# Designing a minibinder for a DUF72 domain-containing protein

The target was a DUF72 domain-containing protein from an Acidobacteriota bacterium.

Target sequence: MRAMPFDREAIKQRAAELAAKRVFIGTSSWKYEGWFGQLYTPARYEYRGKVPKTRFQRDSLSEYAEVFKTVRVDAAYYDFPRREYLQGLADQVPDDFRFGFKVTDALTIKRFPNLDRFGPKAGQANQDFLNADLFATAFLEPCEDIRQKVGVLMFEFSRFWPTAGASAIQSC

Starting binder: MNYEKAKEAAKKFQELDPDFDVEIKGKTAVATLKDDKDSSIYITLNPDGSLFAILKFPDKDLAVGYLIELLED

Co-folded model of the target and the binder:
């Protein structure tokens, strides 16, 4: 695969111009080690002559946000977001950055798949499917302190009725 | 109204690269590459007029190129 074809500074400038017009561009993650030497500067993350993965993953959002103006945060899909986690993300990005959060699967799965991470709930109907009170208290309330940096909430639903076992994105 | 704006944006992208299939899913337009179902562009137009273009591509260099072309308009 070829290296990124655009100058980092040109992309940064264009993304900033678009964000001023309320058009936010970004990607579905920021943790791309393949962008070292392009978006990411290895020296920022080096420790003892190497770049530890955990250091890159912890610290790279701030460098990502120098260039891009949005990113999808998939972690909020797996667990309701804690205030401390959200504030840690918001502290790493400038005021004109907006997050896209994938809404937690406890609200969006109709029947839990048989996966270890669901424990006793595996295979069971989700009693909290589309629970508006739970959404408000467990998802929206933690977001309140960073509301000015919340851009879009993305609901991803599985379809179970036409073909079992296939994940399908339901329109929000 | 929002669906029409998102639909227009996705169709403009498809005109730039006809290898994408476009599907409207509520307020989000999704353009998926015909020969790589894991490569998609999600375009959402919020009621306040803000637009979000988020790329899910295995090839991150290619993703940035498409983002820039999408937003030339």
């Amino acid at each position: 695969m070829r290296a990124m074809p655009f100058d980092r500074e040109a992309i940064k400038q264009r993304a900033a111009e678009l964000a001023a017009k309320r058009v936010f561009i970004g990607t579905s993650s920021w943790k791309y080690e393949g962008w070292f030497g392009q978006l990411y500067t290895p020296a920022r993350y080096e420790y003892r002559g190497k770049v530890p993965k955990t250091r890159f993953q912890r610290d790279s959002l701030s460098e990502y946000a120098e260039v891009f103006k949005t990113v999808r945060v998939d972690a909020a899909y797996y667990d309701f977001p804690r205030r401390e986690y959200l504030q840690g993300l918001a502290d790493q990005v400038p005021d004109d950055f907006r997050f896209g959060f994938k809404v937690t699967d406890a609200l969006t799965i109709k029947r839990f798949p048989n996966l270890d991470r669901f424990g006793p709930k595996a295979g069971q109907a989700n009693q909290d499917f589309l629970n508006a009170d739970l959404f408000a208290t467990a998802f929206l309330e933690p977001c309140e302190d960073i509301r000015q940096k919340v851009g879009v909430l993305m609901f991803e639903f599985s379809r179970f009725w036409p073909t079992a076992g296939a994940s399908a994105i339901q329109s929000c | 109204m929002n669906y029409e704006k998102a639909k227009e944006a996705a169709k403009k992208f498809q005109e730039l690269d006809p290898d994408f299939d476009v599907e409207i899913k509520g307020k989000t337009a999704v353009a998926t590459l015909k020969d790589d179902k894991d490569s998609s562009i999600y375009i959402t137009l919020n009621p306040d007029g803000s637009l979000f273009a988020i790329l899910k591509f295995p090839d991150k260099d290619l993703a940035v190129g498409y983002l820039i072309e999408l937003l030339e308009d």

Every structure and outcome here came from a prediction model, and no binding was measured.

## The binder's fourth strand and its neighbours

Round 1 made three replacements in the binder: Gly26Trp, Ala53His and Asp61Phe. Ala53, in the fourth strand, formed backbone hydrogen bonds with target Phe24 and Gly26. Asp61 only grazed the target, and binder Gly26 had no lasting contact. The predicted effect was strongly negative. The variant could not be placed reliably, perhaps because histidine crowded the paired strands, though either of the other bulky newcomers could have contributed.

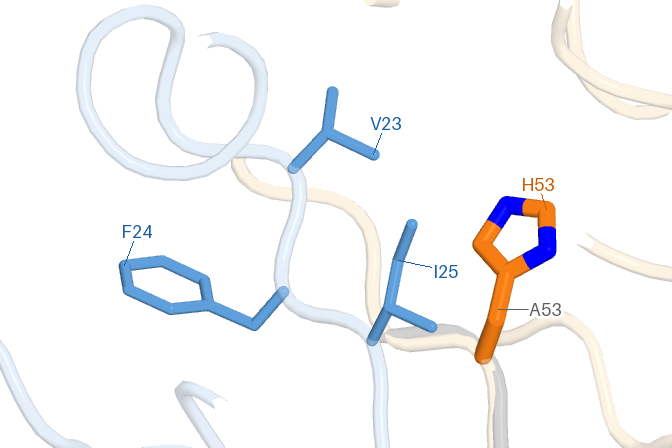
Ala53His beside target Val23, Phe24 and Ile25, with the old side chain gray, the new one orange and target residues blue. The close-ups each come from a single predicted structure, whose polar contacts are dashed; the discussion ignores those that don't recur across predictions.

Round 2 tried Leu55Thr, Leu62Glu and Val64Ile. Leu55 paired its backbone with target Gly26 and Ser28. In the second helix, Val64 lay against target Ile11 and Phe68, while Leu62 was free of the interface. The variant ranked level with the starting design, which remained the current lead. The binder moved, Thr55 added a hydrogen bond to target Ser28, and Ile64 met target Trp35, Leu39 and Phe68. Gains and losses may have cancelled.

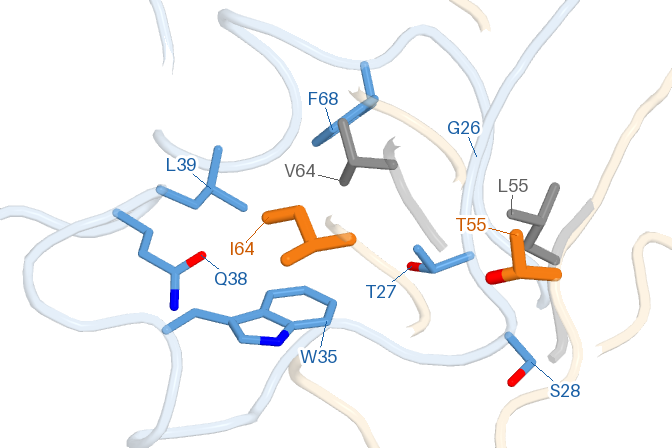
Val64Ile and Leu55Thr with target Gly26, Ser28, Trp35, Leu39 and Phe68.

Round 3 brought Asn46Thr and Leu51Thr. Asn46 hydrogen-bonded to the backbone of target Gly151; Leu51 paired with target Arg22 and Phe24 and rested on Val23. This design was predicted to bind more weakly. Thr51 kept those contacts as the binder shifted, but Thr46 merely brushed target Val152. Threonine was probably too short to make asparagine's hydrogen bond.

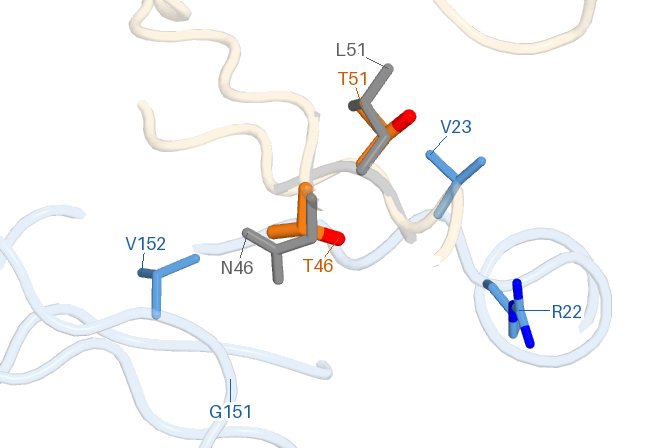
Leu51Thr and Asn46Thr near target Arg22, Val23, Gly151 and Val152.

In round 4 came Phe52Leu and Asp59Gly. The Phe52 ring nestled among target Phe24, Thr70, Arg98, Gly151 and Val152, whereas Asp59 sat in a loop without a regular partner. The pair was predicted to destabilize the complex. Leu52 retained only target Thr70 and Val152, suggesting that it underfilled the site. The binder also moved, losing the Asn46 hydrogen bond and the contacts of its Lys60 with target Tyr32 and Trp35.

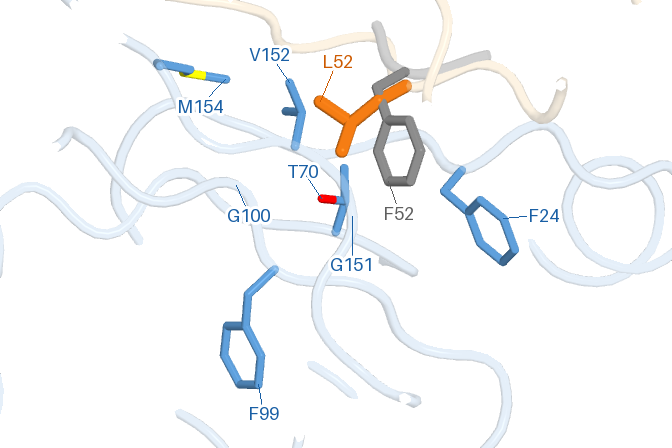
Phe52Leu among target Phe24, Thr70, Gly151 and Val152.

Round 5 combined Lys25Gln, Leu55His and Asp59Phe. Of these, only Leu55 had engaged the target consistently, through its backbone. The variant ranked lower. His55 preserved the pairing, Gln25 reached target Ile169 and Gln170, and Phe59 found target Trp35. But the repositioned binder lost Lys60's aromatic partners and the contact between its Leu67 and target Ile25, which may have outweighed the additions.

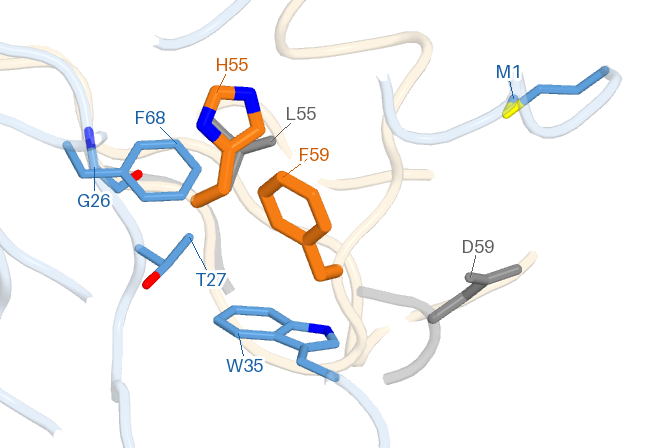
Leu55His and Asp59Phe with target Gly26, Thr27 and Trp35.

Round 6 introduced Asn46Leu and Gly65Asn, changing the hydrogen-bond partner of target Gly151 and a helix residue with no persistent contact. Here the predicted effect was negative. The binder shifted, and both new side chains only skimmed the target. Leucine's side chain cannot hydrogen-bond, so this result, like round 3, hinted that the asparagine amide was useful.

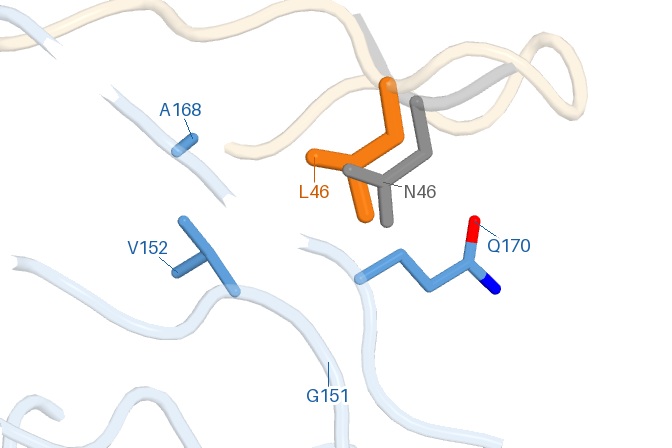
Asn46Leu near target Gly151, Val152, Ala168 and Gln170.

Round 7 made Leu51Met and Leu55Met, at two positions whose backbones paired with the target's strand. The variant probably ranked lower, though the call was uncertain. Both methionines kept the leucines' contacts while the binder moved, so the contacts offered no clear explanation.

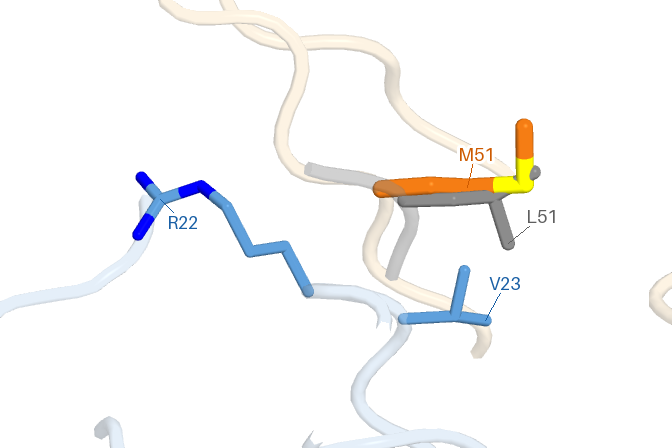
Leu51Met beside target Arg22 and Val23.

## The hydrophobic surfaces around the paired strands

Round 8 tested Leu55Ala, Asp59Glu and Leu67Glu. Leu55 belonged to the strand pairing, Asp59 was unengaged, and Leu67 lay over target Ile25 and Gly26. The design was predicted to bind far more weakly, and no trustworthy arrangement emerged. Pressing a carboxylate against a nonpolar surface costs it its water, making Glu67 a plausible culprit, although it was never tested alone.

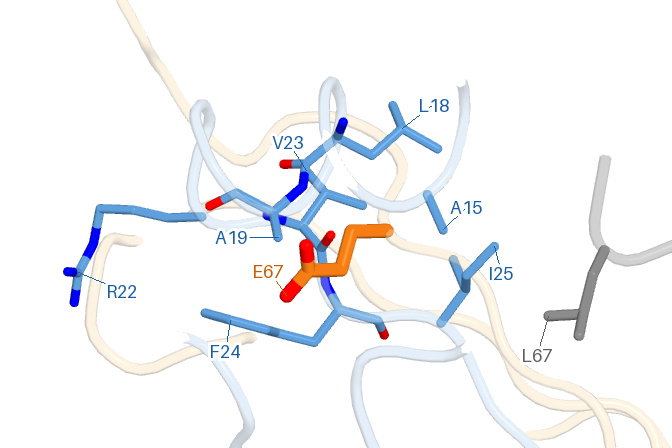
Leu67Glu, with the variant laid onto the earlier design's pose, near target Leu18, Val23 and Ile25.

Round 9 paired Phe52Arg with Glu72Asp. Phe52 occupied its site by target Phe24 and Val152, while Glu72 lightly touched target Arg14. The predicted effect was severely negative, leaving the binder's position unresolved. Arg52 seemed the likelier cause, since it would bring positive charge into a largely nonpolar site bordered by target Arg98.

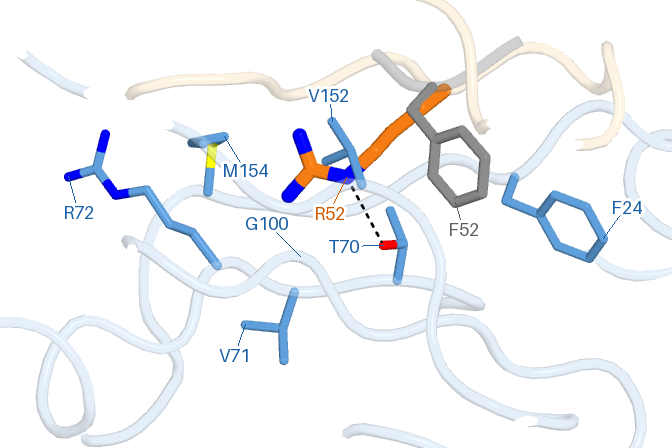
Phe52Arg with target Phe24, Thr70, Arg72, Val152 and Met154.

Round 10 made Gly26Ala, Phe52Tyr and Ala53Glu. Binder Gly26 lay outside the interface, while Phe52 and Ala53 supplied ring contacts and backbone pairing at target Phe24. This variant ranked much lower and could not be docked convincingly. An added hydroxyl or charge may have suited this snug region poorly. As in round 1, however, the binder also lost a loop glycine that its fold might have needed.

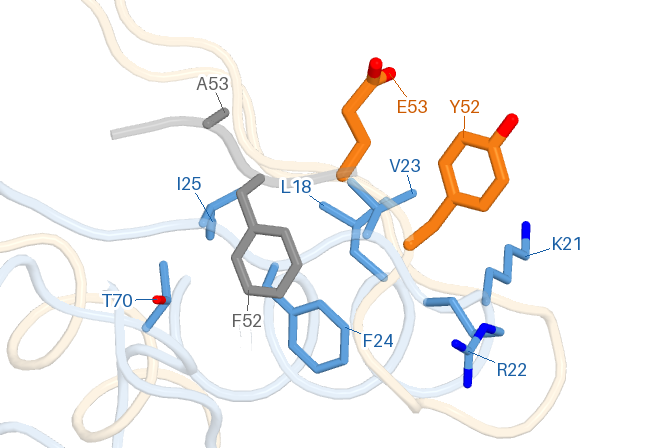
Phe52Tyr and Ala53Glu, with the variant laid onto the earlier design's pose, near target Val23, Phe24, Ile25 and Thr70.

## The binder's second helix and nearby positions

Round 11 brought Lys27Arg, Lys60Asp and Glu72Trp. Lys60 lay against target Tyr32 and Trp35; Lys27 and Glu72 just grazed target Cys172 and Arg14, respectively. The set was predicted to stabilize the complex and became the current lead. Asp60 stayed by target Tyr32 and made hydrogen bonds involving Gly34 and Trp35. Trp72 covered target Ala10, Ile11 and Arg14, while Arg27 found no regular partner. Better contact at either end of the helix could have explained the gain.

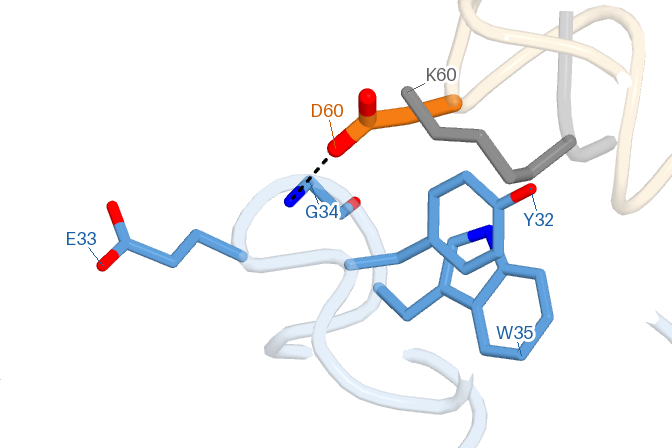
Lys60Asp beside target Tyr32, Glu33, Gly34 and Trp35.

Round 12 applied Asp60Lys and Val64Ile. Asp60 held the target loop around Gly34, and Val64 now touched target Phe6 and Trp35. Predicted to bind more tightly, this variant took over as the current lead. Lys60 hydrogen-bonded to target Ser29, lay against Tyr32 and Trp35, and kept the backbone bond to Trp35. Ile64 added target Phe68, perhaps filling that aromatic patch better, although it had brought no net gain in round 2. Evidently aspartate was not essential at position 60.

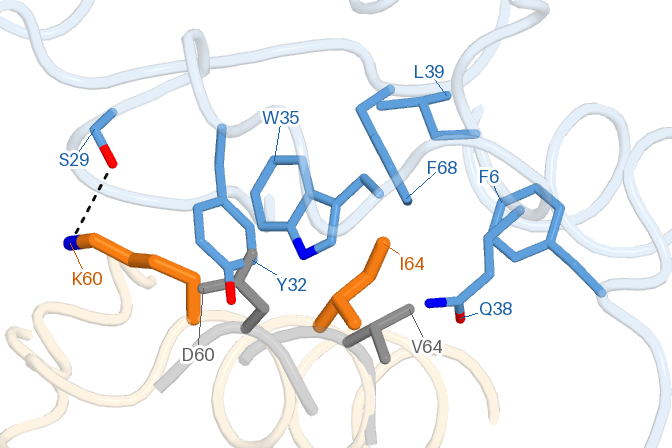
Asp60Lys and Val64Ile with target Phe6, Ser29, Tyr32, Trp35 and Phe68.

Round 13 tried Phe52Met, Tyr66Trp and Leu71Val. Phe52 sat in its usual site, and Tyr66 brushed target Met1. Leu71 touched target Ala15, Leu18 and Ile25, with a backbone hydrogen bond to Arg14. These replacements were predicted to destabilize the complex greatly. The binder moved, Met52 lacked the ring's contacts with target Phe24, Arg98 and Gly151, and Val71 disengaged. Weakening two hydrophobic anchors together was a likely reason.

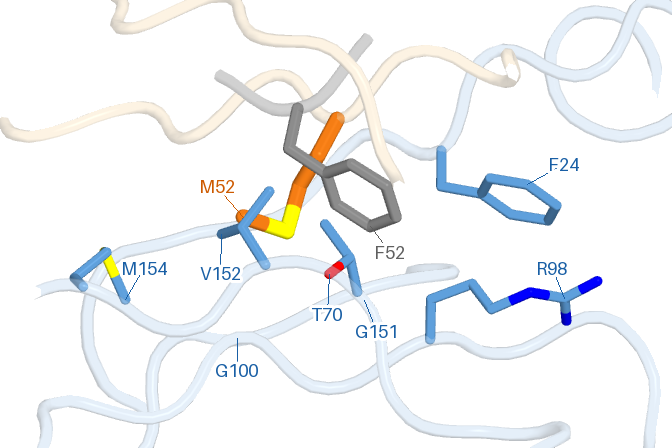
Phe52Met among target Phe24, Thr70, Arg98, Gly100 and Val152.

## The rim of the interface

Round 14 made Lys25Arg and Asp48Asn. Lys25 skimmed target Thr163, and Asp48 formed a salt bridge with target Arg22. The predicted effect was neutral, so neither was kept. Arg25 rested on target Ile169, and Asn48 exchanged the salt bridge for a backbone hydrogen bond to Arg22. Either the charge pair mattered little or the new contacts compensated.

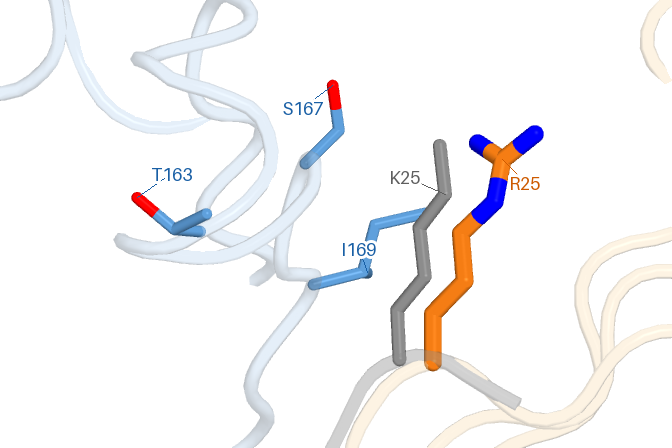
Lys25Arg near target Thr163, Ser167 and Ile169.

Round 15 introduced Thr28Lys and Trp72Asp. Thr28 had no consistent contact, while Trp72 covered target Ala10, Ile11 and Arg14. The variant ranked higher and became the current lead. Lys28 only brushed target Phe155, Asp72 lightly touched target Met4 and Arg14, and binder Leu71 gained target Phe68. These modest contacts did not readily explain the improvement, but the tryptophan was clearly dispensable.

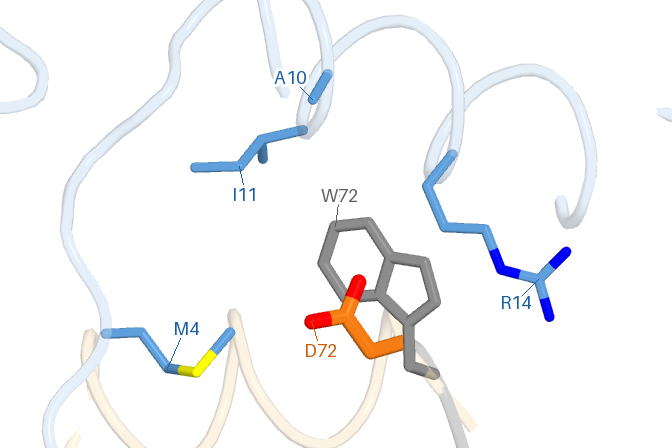
Trp72Asp with target Met4, Ala10, Ile11 and Arg14.

## The strand and helix together

Round 16 combined Phe52Ile, Asp61Lys and Asp72Glu. Phe52 filled the site by target Phe24, Asp61 grazed target Gly34, Trp35 and Gln38, and Asp72 grazed target Met4 and Arg14. Much weaker binding was predicted. Yet Ile52 kept all the ring's partners, and Glu72 gained a salt bridge with target Arg2. Lys61 lost touch, as did binder Ala53 with target Ile25 and binder Ile54 with target Met154. Branched isoleucine may have fitted less well than a flat ring, but the contacts hardly accounted for so large a drop.

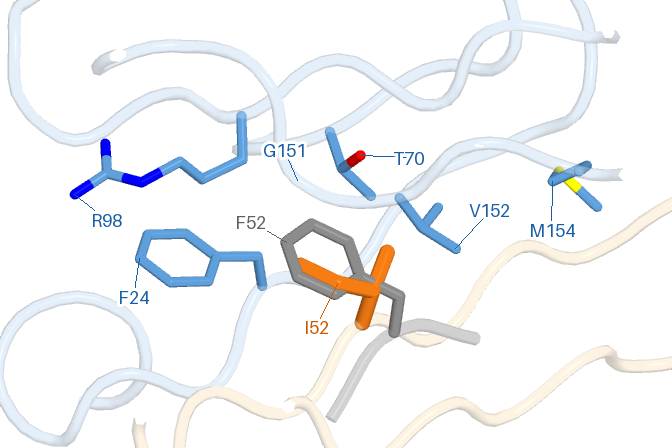
Phe52Ile among target Phe24, Thr70, Arg98, Gly151 and Val152.

Round 17 tested Leu55Thr and Asp61Thr. Leu55 still paired with target Gly26 and Ser28, and Asp61 hovered near target Trp35. The design ranked far lower. Thr55 kept the pairing and again added a bond to Ser28, while Thr61 still brushed Trp35, so the contacts left the result unexplained. Because Thr55 had been tolerated in round 2, suspicion fell on losing Asp61, although the surrounding sequence had since changed.

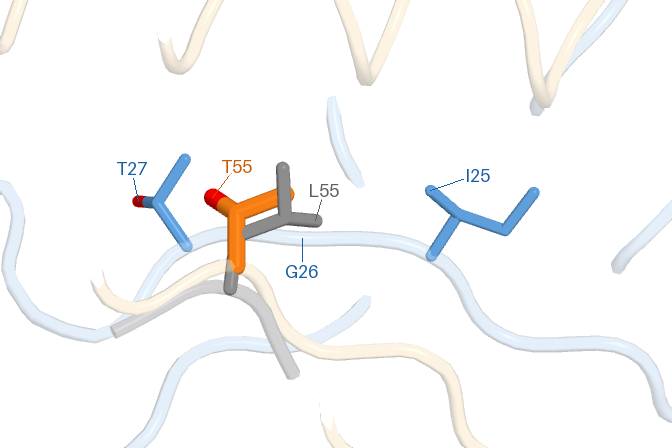
Leu55Thr beside target Ile25, Gly26 and Thr27.

Round 18 made Tyr66Leu and Ile68Leu. Tyr66 had slight contact with target Met1, and Ile68 lay against target Phe6 and Ile11. The predicted effect was sharply negative. Leu66 had no stable partner, and Leu68 exchanged target Phe6 for Arg14 and Ile25. As the binder shifted, its Ile64 left target Trp35 and its Ala53 left target Ile25. Altered side-chain shapes may have reseated the helix less favorably.

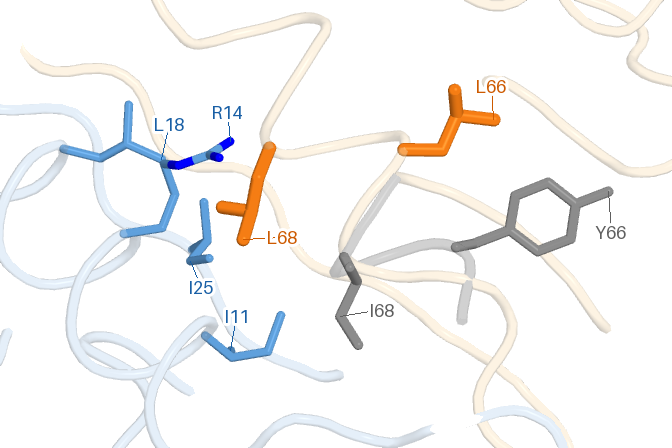
Ile68Leu and Tyr66Leu, with the old binder laid onto the new pose, near target Ile11, Arg14, Leu18 and Ile25.

## What the target asks of a binder

The best design came from round 15. It carried Lys27Arg, Thr28Lys, Val64Ile and Glu72Asp, with Lys60 restored, and ranked far higher than the start, with a confidently predicted interface.

Final binder: MNYEKAKEAAKKFQELDPDFDVEIKGRKAVATLKDDKDSSIYITLNPDGSLFAILKFPDKDLAIGYLIELLDD

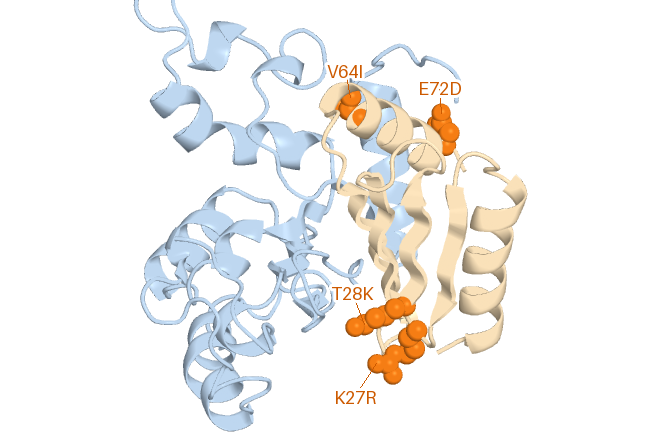
The whole final complex, with the target pale blue, the binder pale orange and side chains that differ from the start as orange spheres.

The predictions favored a binder that paired its strand with target Arg22, Phe24, Gly26 and Ser28 through the backbones of Leu51, Ala53 and Leu55. Along that strand they favored a small residue at 53 and phenylalanine at 52, whose every replacement came in a lower-ranking design. Nearby, they favored the Asn46 amide for reaching target Gly151.

On the binder's helix, the favored face was hydrophobic: Ile64 against target Trp35, Ile68 against target Phe6 and Ile11, and Leu67 and Leu71 against target Ile25 and Phe68. Lys60 suited target Tyr32 and Trp35, while rim positions 48 and 72 allowed more variety.

Since replacements always came in groups, the cautions are inferences. The predictions argued against charge at binder positions 52, 53 and 67, bulk at 53 and a shorter side chain at 71. Replacing Gly26, Asp61 or Tyr66 also accompanied large predicted losses, despite their slight or absent contact with the target.